# Editing a minibinder against a myelin P2 protein-like target

The surface covered by the binder was a largely helical patch, bordered by loops, on a myelin P2 protein-like protein from *Amphiura filiformis*. It mixed exposed nonpolar side chains with basic ones, and the 80-residue minibinder met it with two helices. All structures and changes in binding came from computation, not experiment.

Target sequence: MDKFCGKYSLEKSENFDEFMKALGVNIALRKIAQFNKSQMTISQEGDHITFFSESSFKNFKVTFKLGEDFSDTSPDGRKVINNMYLEDGKLIQKEKPAPGESGKEVTYVRDIDANGDLVVVCTVEDITCKRFFKKI

Starting binder: MKRLIKLLKKKIEIFIDVIEELIEDAEEKIKEGEDPEEILKEFREEFEYDMDLLIKVFAKKFFKVVKKELKEKKKGKKFQ

Each step edited the parent, the best design so far. Edited residues always belonged to the binder, with positions 10–25 in its first helix and 46–64 in its second.

## 1. K10L, D17L, L53T

Lys10 had no stable contact, Asp17 grazed target Lys31, and Leu53 lay against target Leu29 and Ile32. The edits were predicted to improve binding greatly, and the variant became the parent. Both new leucines met target Phe35, with Leu17 also against Lys31, while Thr53 hydrogen-bonded to target Asn26 and touched Ala28 and Leu29. Covering the aromatic ring and adding a polar partner probably helped, although the contributions could not be separated.

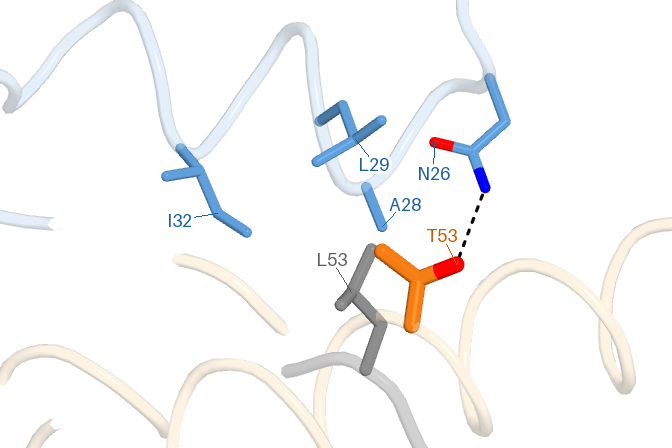
L53T near target Asn26, Ala28, Leu29 and Ile32, with the old side chain gray, the new one orange and target residues blue. Dashes in these pictures mark polar contacts in a single prediction; the discussion ignores those that don't recur across predictions.

## 2. E13I, E46Y, Y49M

Glu13, Glu46 and Tyr49 touched target Phe35, Ile27 and Asn26, respectively. Their replacement was predicted to impair binding severely. No reliable complex emerged, leaving the cause unclear.

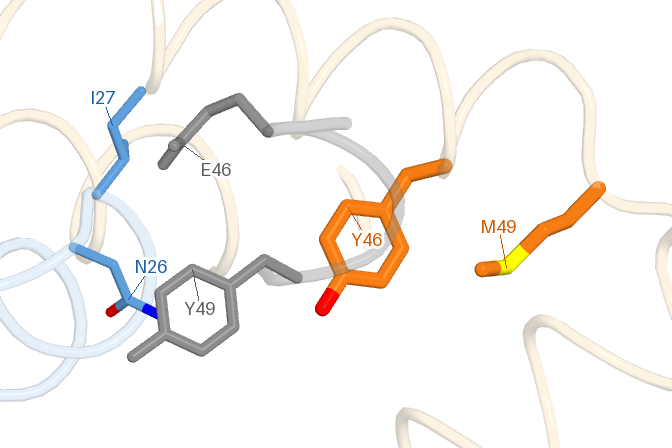
Y49M and E46Y, overlaid on the parent's pose, near target Asn26 and Ile27.

## 3. D25N, D50S, K64S

Asp50 hydrogen-bonded to target Asn26 and the backbone of Ile27 and Ala28; Asp25 brushed Ile27, and Lys64 had no steady partner. Predicted binding diminished sharply. Ser50 lost those bonds, while the other edited positions kept their marginal roles. Serine was probably too short to replace a carboxylate well suited to accepting backbone hydrogen bonds.

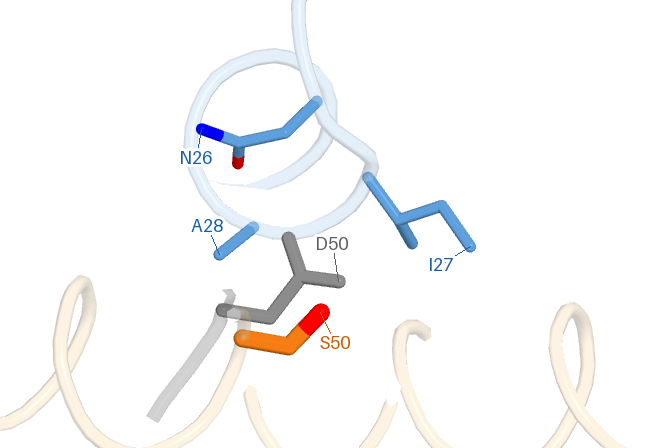
D50S near target Asn26, Ile27 and Ala28.

## 4. E13Q, E21R, E46F

Glu21 formed salt bridges with target Arg30 and Lys31, despite lying near target Asp17; Glu13 touched Phe35, and Glu46 touched Ile27. The edits were predicted to impair binding greatly. The binder could not be placed reliably, perhaps because Arg21 set a positive charge against basic neighbours.

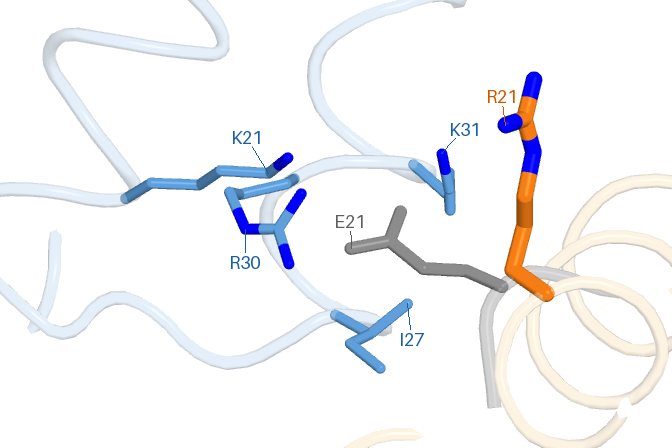
E21R, overlaid on the parent's pose, near target Arg30 and Lys31.

## 5. E13H, L17K, E21F

Glu13 and Leu17 rested on target Phe35, and Glu21 paired with the target's basic residues. A large loss of binding was predicted. The arrangement was uncertain, but removing both acids and adding lysine plausibly worsened the charge match.

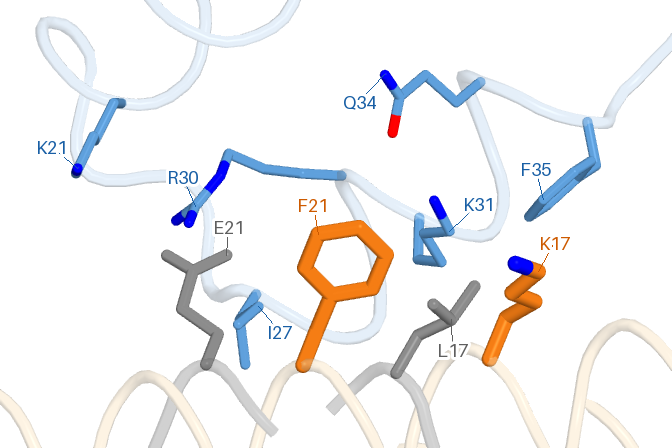
E21F and L17K near target Arg30, Lys31 and Phe35.

## 6. E21A, L22V, D25N, V57A

Besides salt-bridging Glu21, this step altered Leu22 and Asp25, beside target Ile27, and Val57, against target Ile32 and Phe57. It was predicted to diminish binding markedly. No dependable structure resulted; smaller side chains may have sacrificed both packing and charge pairing.

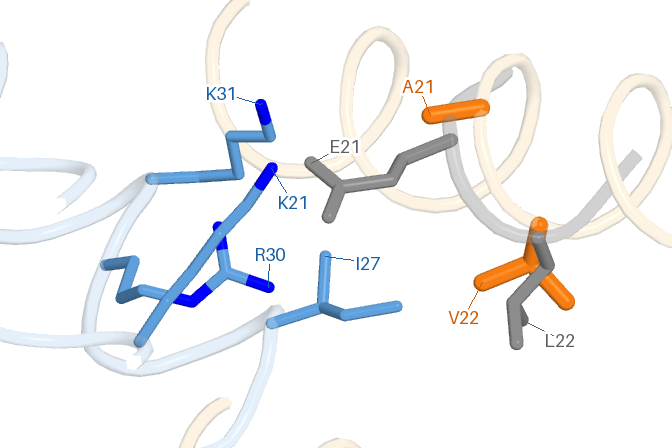
E21A and L22V, overlaid on the parent's pose, near target Ile27, Arg30 and Lys31.

## 7. E13K, F15T, I55K, K61Q

Glu13 touched target Phe35 and Lys61 hydrogen-bonded to the backbone of target Ser56, while Phe15 and Ile55 had no stable contacts. The edits were predicted to boost binding, and all were carried into the new parent. Lys13 still met Phe35, and Gln61 lay against target Phe57 and bonded to its backbone. This loop contact may have helped, as may the more polar Thr15 and Lys55, which stayed outside the interface.

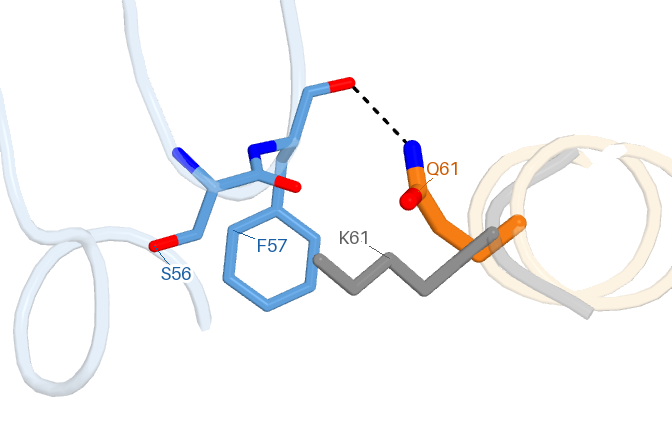
K61Q near target Ser56 and Phe57.

## 8. K13R, V18P, D25S, L54N

Val18 sat against target Ile27, Ala28 and Lys31, and Leu54 against Ala28 and Ile32; Lys13 touched Phe35, and Asp25 skimmed Ile27. Predicted binding was badly impaired. The pose was unresolved. Proline may have disrupted the helix, and asparagine would poorly suit a nonpolar contact.

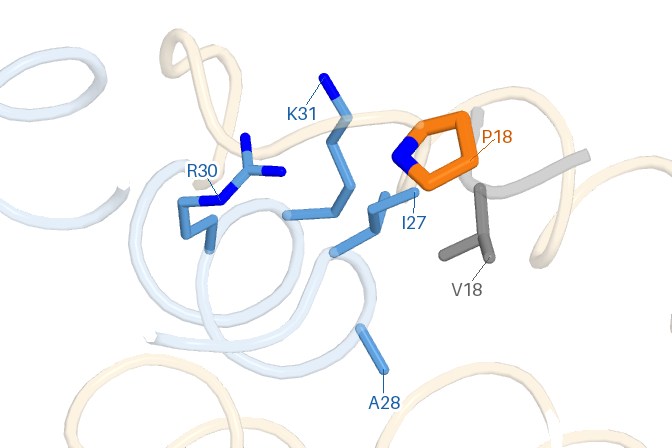
V18P, overlaid on the parent's pose, near target Ile27, Ala28 and Lys31.

## 9. E21Y, Y49G, L54Y

These edits replaced the salt-bridging Glu21, Tyr49 beside target Asn26, and Leu54 against target Ala28 and Ile32. They were predicted to diminish binding greatly. No trustworthy placement was found; lost charge pairing, a helix-loosening glycine and crowding were all possible causes.

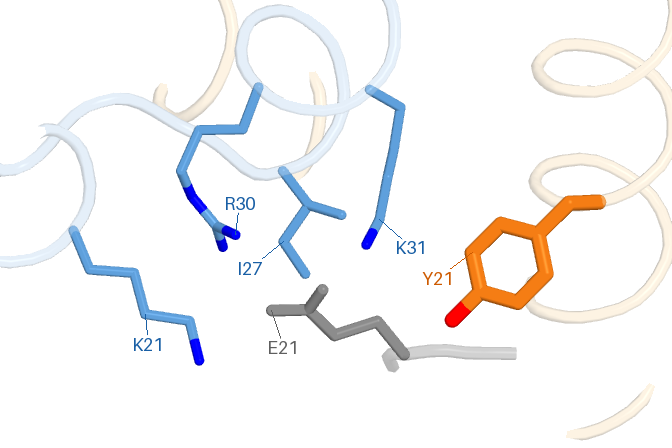
E21Y, overlaid on the parent's pose, near target Arg30 and Lys31.

## 10. I14W, V18F, E21V, Q61T

Ile14 contacted target Lys31, Ile32 and Phe35, next to Val18 and Glu21 on Ile27 and Lys31; Gln61 held target Phe57. The prediction was a severe impairment of binding. The complex was poorly defined, possibly because large rings could not fit where compact side chains had sat.

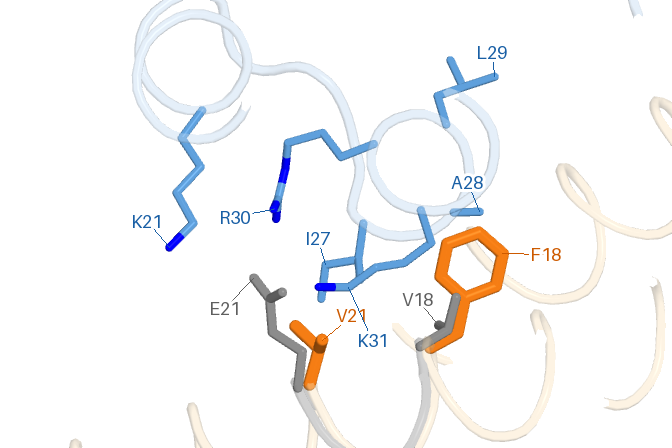
E21V and V18F, overlaid on the parent's pose, near target Ile27, Ala28, Arg30 and Lys31.

## 11. L10V, V18L, D50L, F58N

Leu10 and Phe58 touched target Phe35 and Phe57, respectively, while Val18 and Asp50 met target Ile27 and Ala28. Predicted binding diminished steeply. No credible pose remained. Leucine could not make Asp50's hydrogen bonds, a likely cost consistent with step 3.

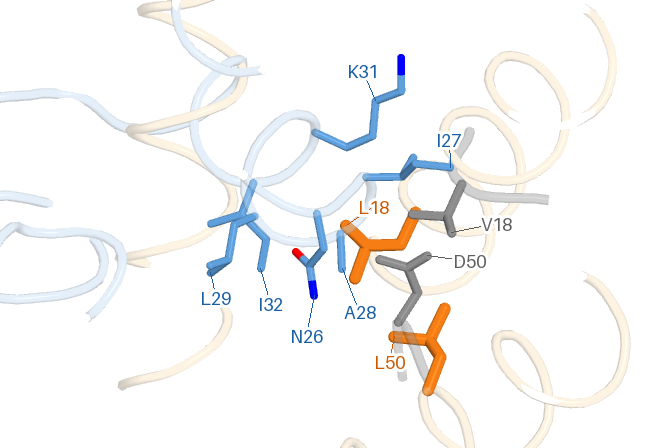
D50L and V18L, overlaid on the parent's pose, near target Asn26, Ile27 and Ala28.

## 12. I14V, E21Y, E46L, L54F

Ile14 and Leu54 shared target Ile32, Glu21 supplied the salt bridges, and Glu46 grazed target Asn26 and Ile27. The set was predicted to impair binding heavily. Its contacts could not be assigned, though lost charge pairing and a poorer fit around Ile32 were plausible.

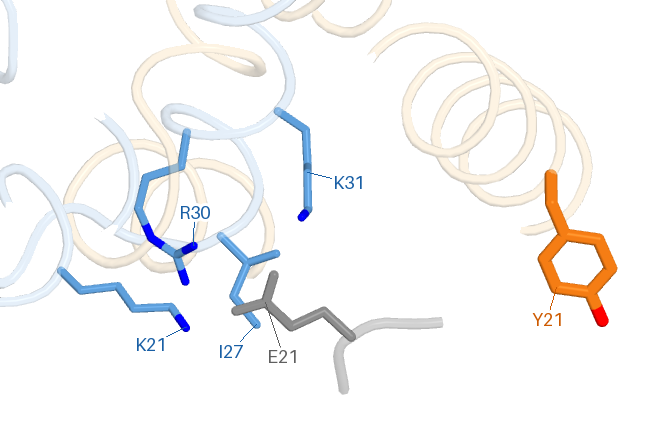
E21Y, overlaid on the parent's pose, near target Ile27, Arg30 and Lys31.

## 13. L17K, V18F, E46F

Leu17 and Val18 both lay against target Lys31, with Glu46 at the margin. Binding was predicted to diminish substantially, and the placement was unreliable. Glu21 remained, so repulsion from Lys17 or the bulk of Phe18 may have sufficed.

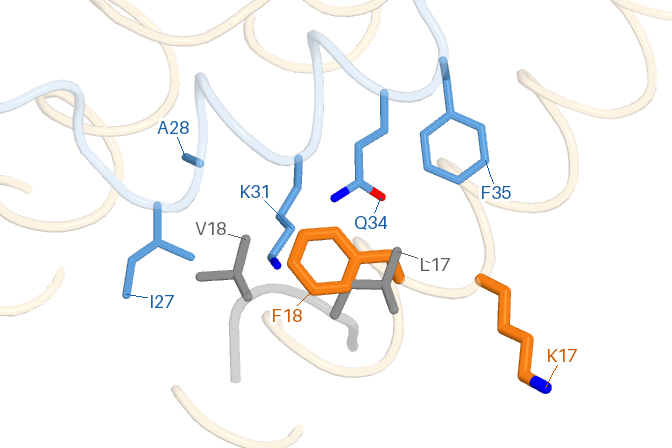
V18F and L17K, overlaid on the parent's pose, near target Ile27, Lys31 and Phe35.

## 14. L10I, E21W, E46V

Leu10 covered target Phe35, Glu21 paired with target Arg30 and Lys31, and Glu46 made only glancing contact. The edits were predicted to impair binding strongly. As in every variant lacking Glu21, no convincing complex formed, suggesting that its charge mattered, though it was never edited alone.

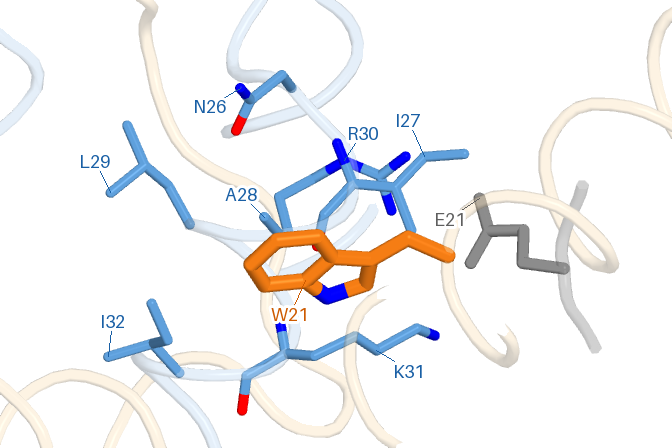
E21W, overlaid on the parent's pose, near target Ile27, Arg30 and Lys31.

## 15. L10V, V18A, L22G

Leu10 rested on target Phe35, and Val18 and Leu22 on target Ile27. Shortening them was predicted to diminish binding greatly. Val10 left Phe35, and Ala18 and Gly22 scarcely reached their partners. Extra contacts from Glu46 and Gln61 apparently could not offset the lost nonpolar packing.

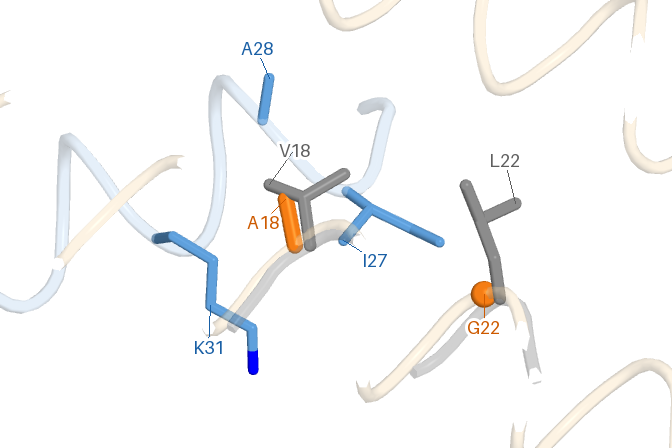
V18A and L22G near target Ile27, Ala28 and Lys31.

## 16. L10F, T53G, F58Y

Leu10 touched target Phe35, Thr53 bonded to target Asn26, and Phe58 met target Phe57. The edits were predicted to impair binding. Phe10 kept its partner, but Gly53 and Tyr58 had no steady contacts, and packing loosened at binder positions 18, 21 and 54. These losses probably explained the decline.

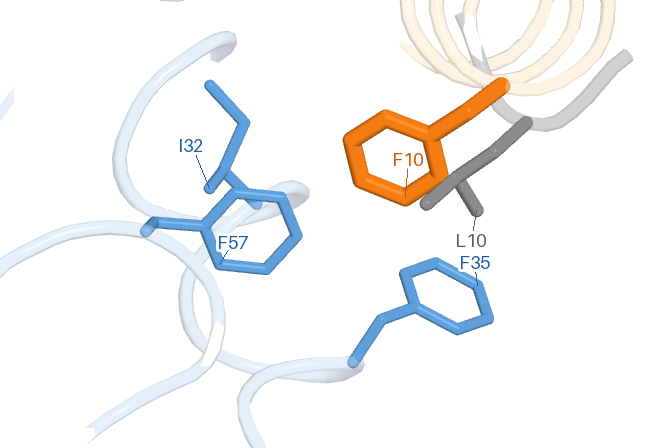
L10F near target Ile32, Phe35 and Phe57.

## 17. V18L, E46H, Y49S

Val18 contacted target Ile27, Ala28 and Lys31, while Tyr49 touched target Asn26 and Glu46 brushed it. Predicted binding diminished. Leu18 lost Lys31, His46 and Ser49 disengaged, and binder Leu54 left Ala28, suggesting a looser fit.

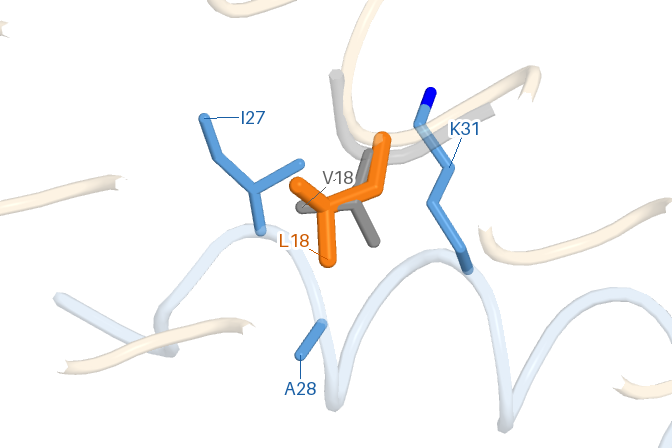
V18L near target Ile27, Ala28 and Lys31.

## 18. L17E, L22F, E46L

Leu17 lay against target Lys31 and Phe35, and Leu22 against Ile27, which Glu46 grazed. These edits were predicted to impair binding greatly. Glu17 kept its neighbours but formed no salt bridge, Phe22 and Leu46 hardly reached Ile27, and binder Tyr49 and Thr53 lost their links to target Asn26. Those losses, and a charge beside Phe35, probably contributed.

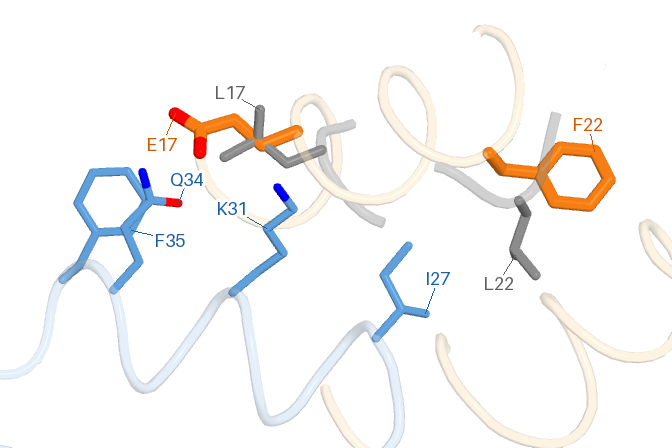
L17E and L22F near target Ile27, Lys31 and Phe35.

## The resulting design and the target's preferences

The best design came from step 7 and retained the edits of step 1. It was predicted to bind far better than the starting binder, with a confidently modelled interface.

Final binder: MKRLIKLLKLKIKITILVIEELIEDAEEKIKEGEDPEEILKEFREEFEYDMDTLKKVFAKQFFKVVKKELKEKKKGKKFQ

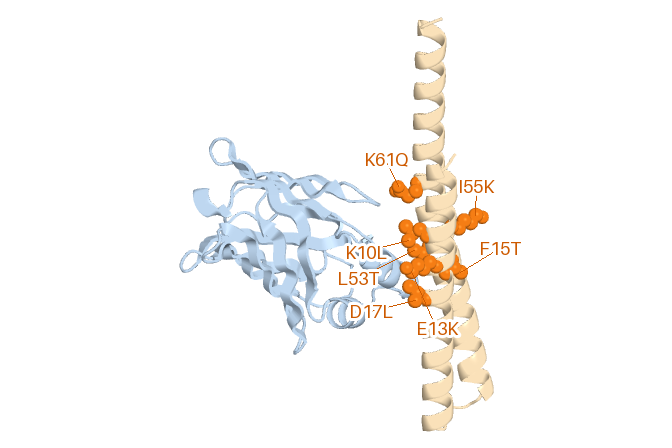
The final complex, with the target pale blue, the binder pale orange and side chains differing from the start as orange spheres.

Because edits always came in groups, preferences at single positions remained inferences. On the binder's first helix, the predictions favored aliphatic Leu10, Ile14 and Leu17 around target Phe35, compact Val18 and Leu22 against target Ile27, and acidic Glu21 facing target Arg30 and Lys31. On the second, they favored Asp50 and Thr53 as hydrogen-bonding partners for the target's Asn26 region, with Tyr49 alongside. Nonpolar Leu54 and Val57 covered target Ile32, and Phe58 and polar Gln61 engaged target Phe57.

The predictions disfavored variants that removed the acid at binder position 21 or 50, put a charge at 17, shortened the nonpolar contacts, or placed proline or bulky rings at 18.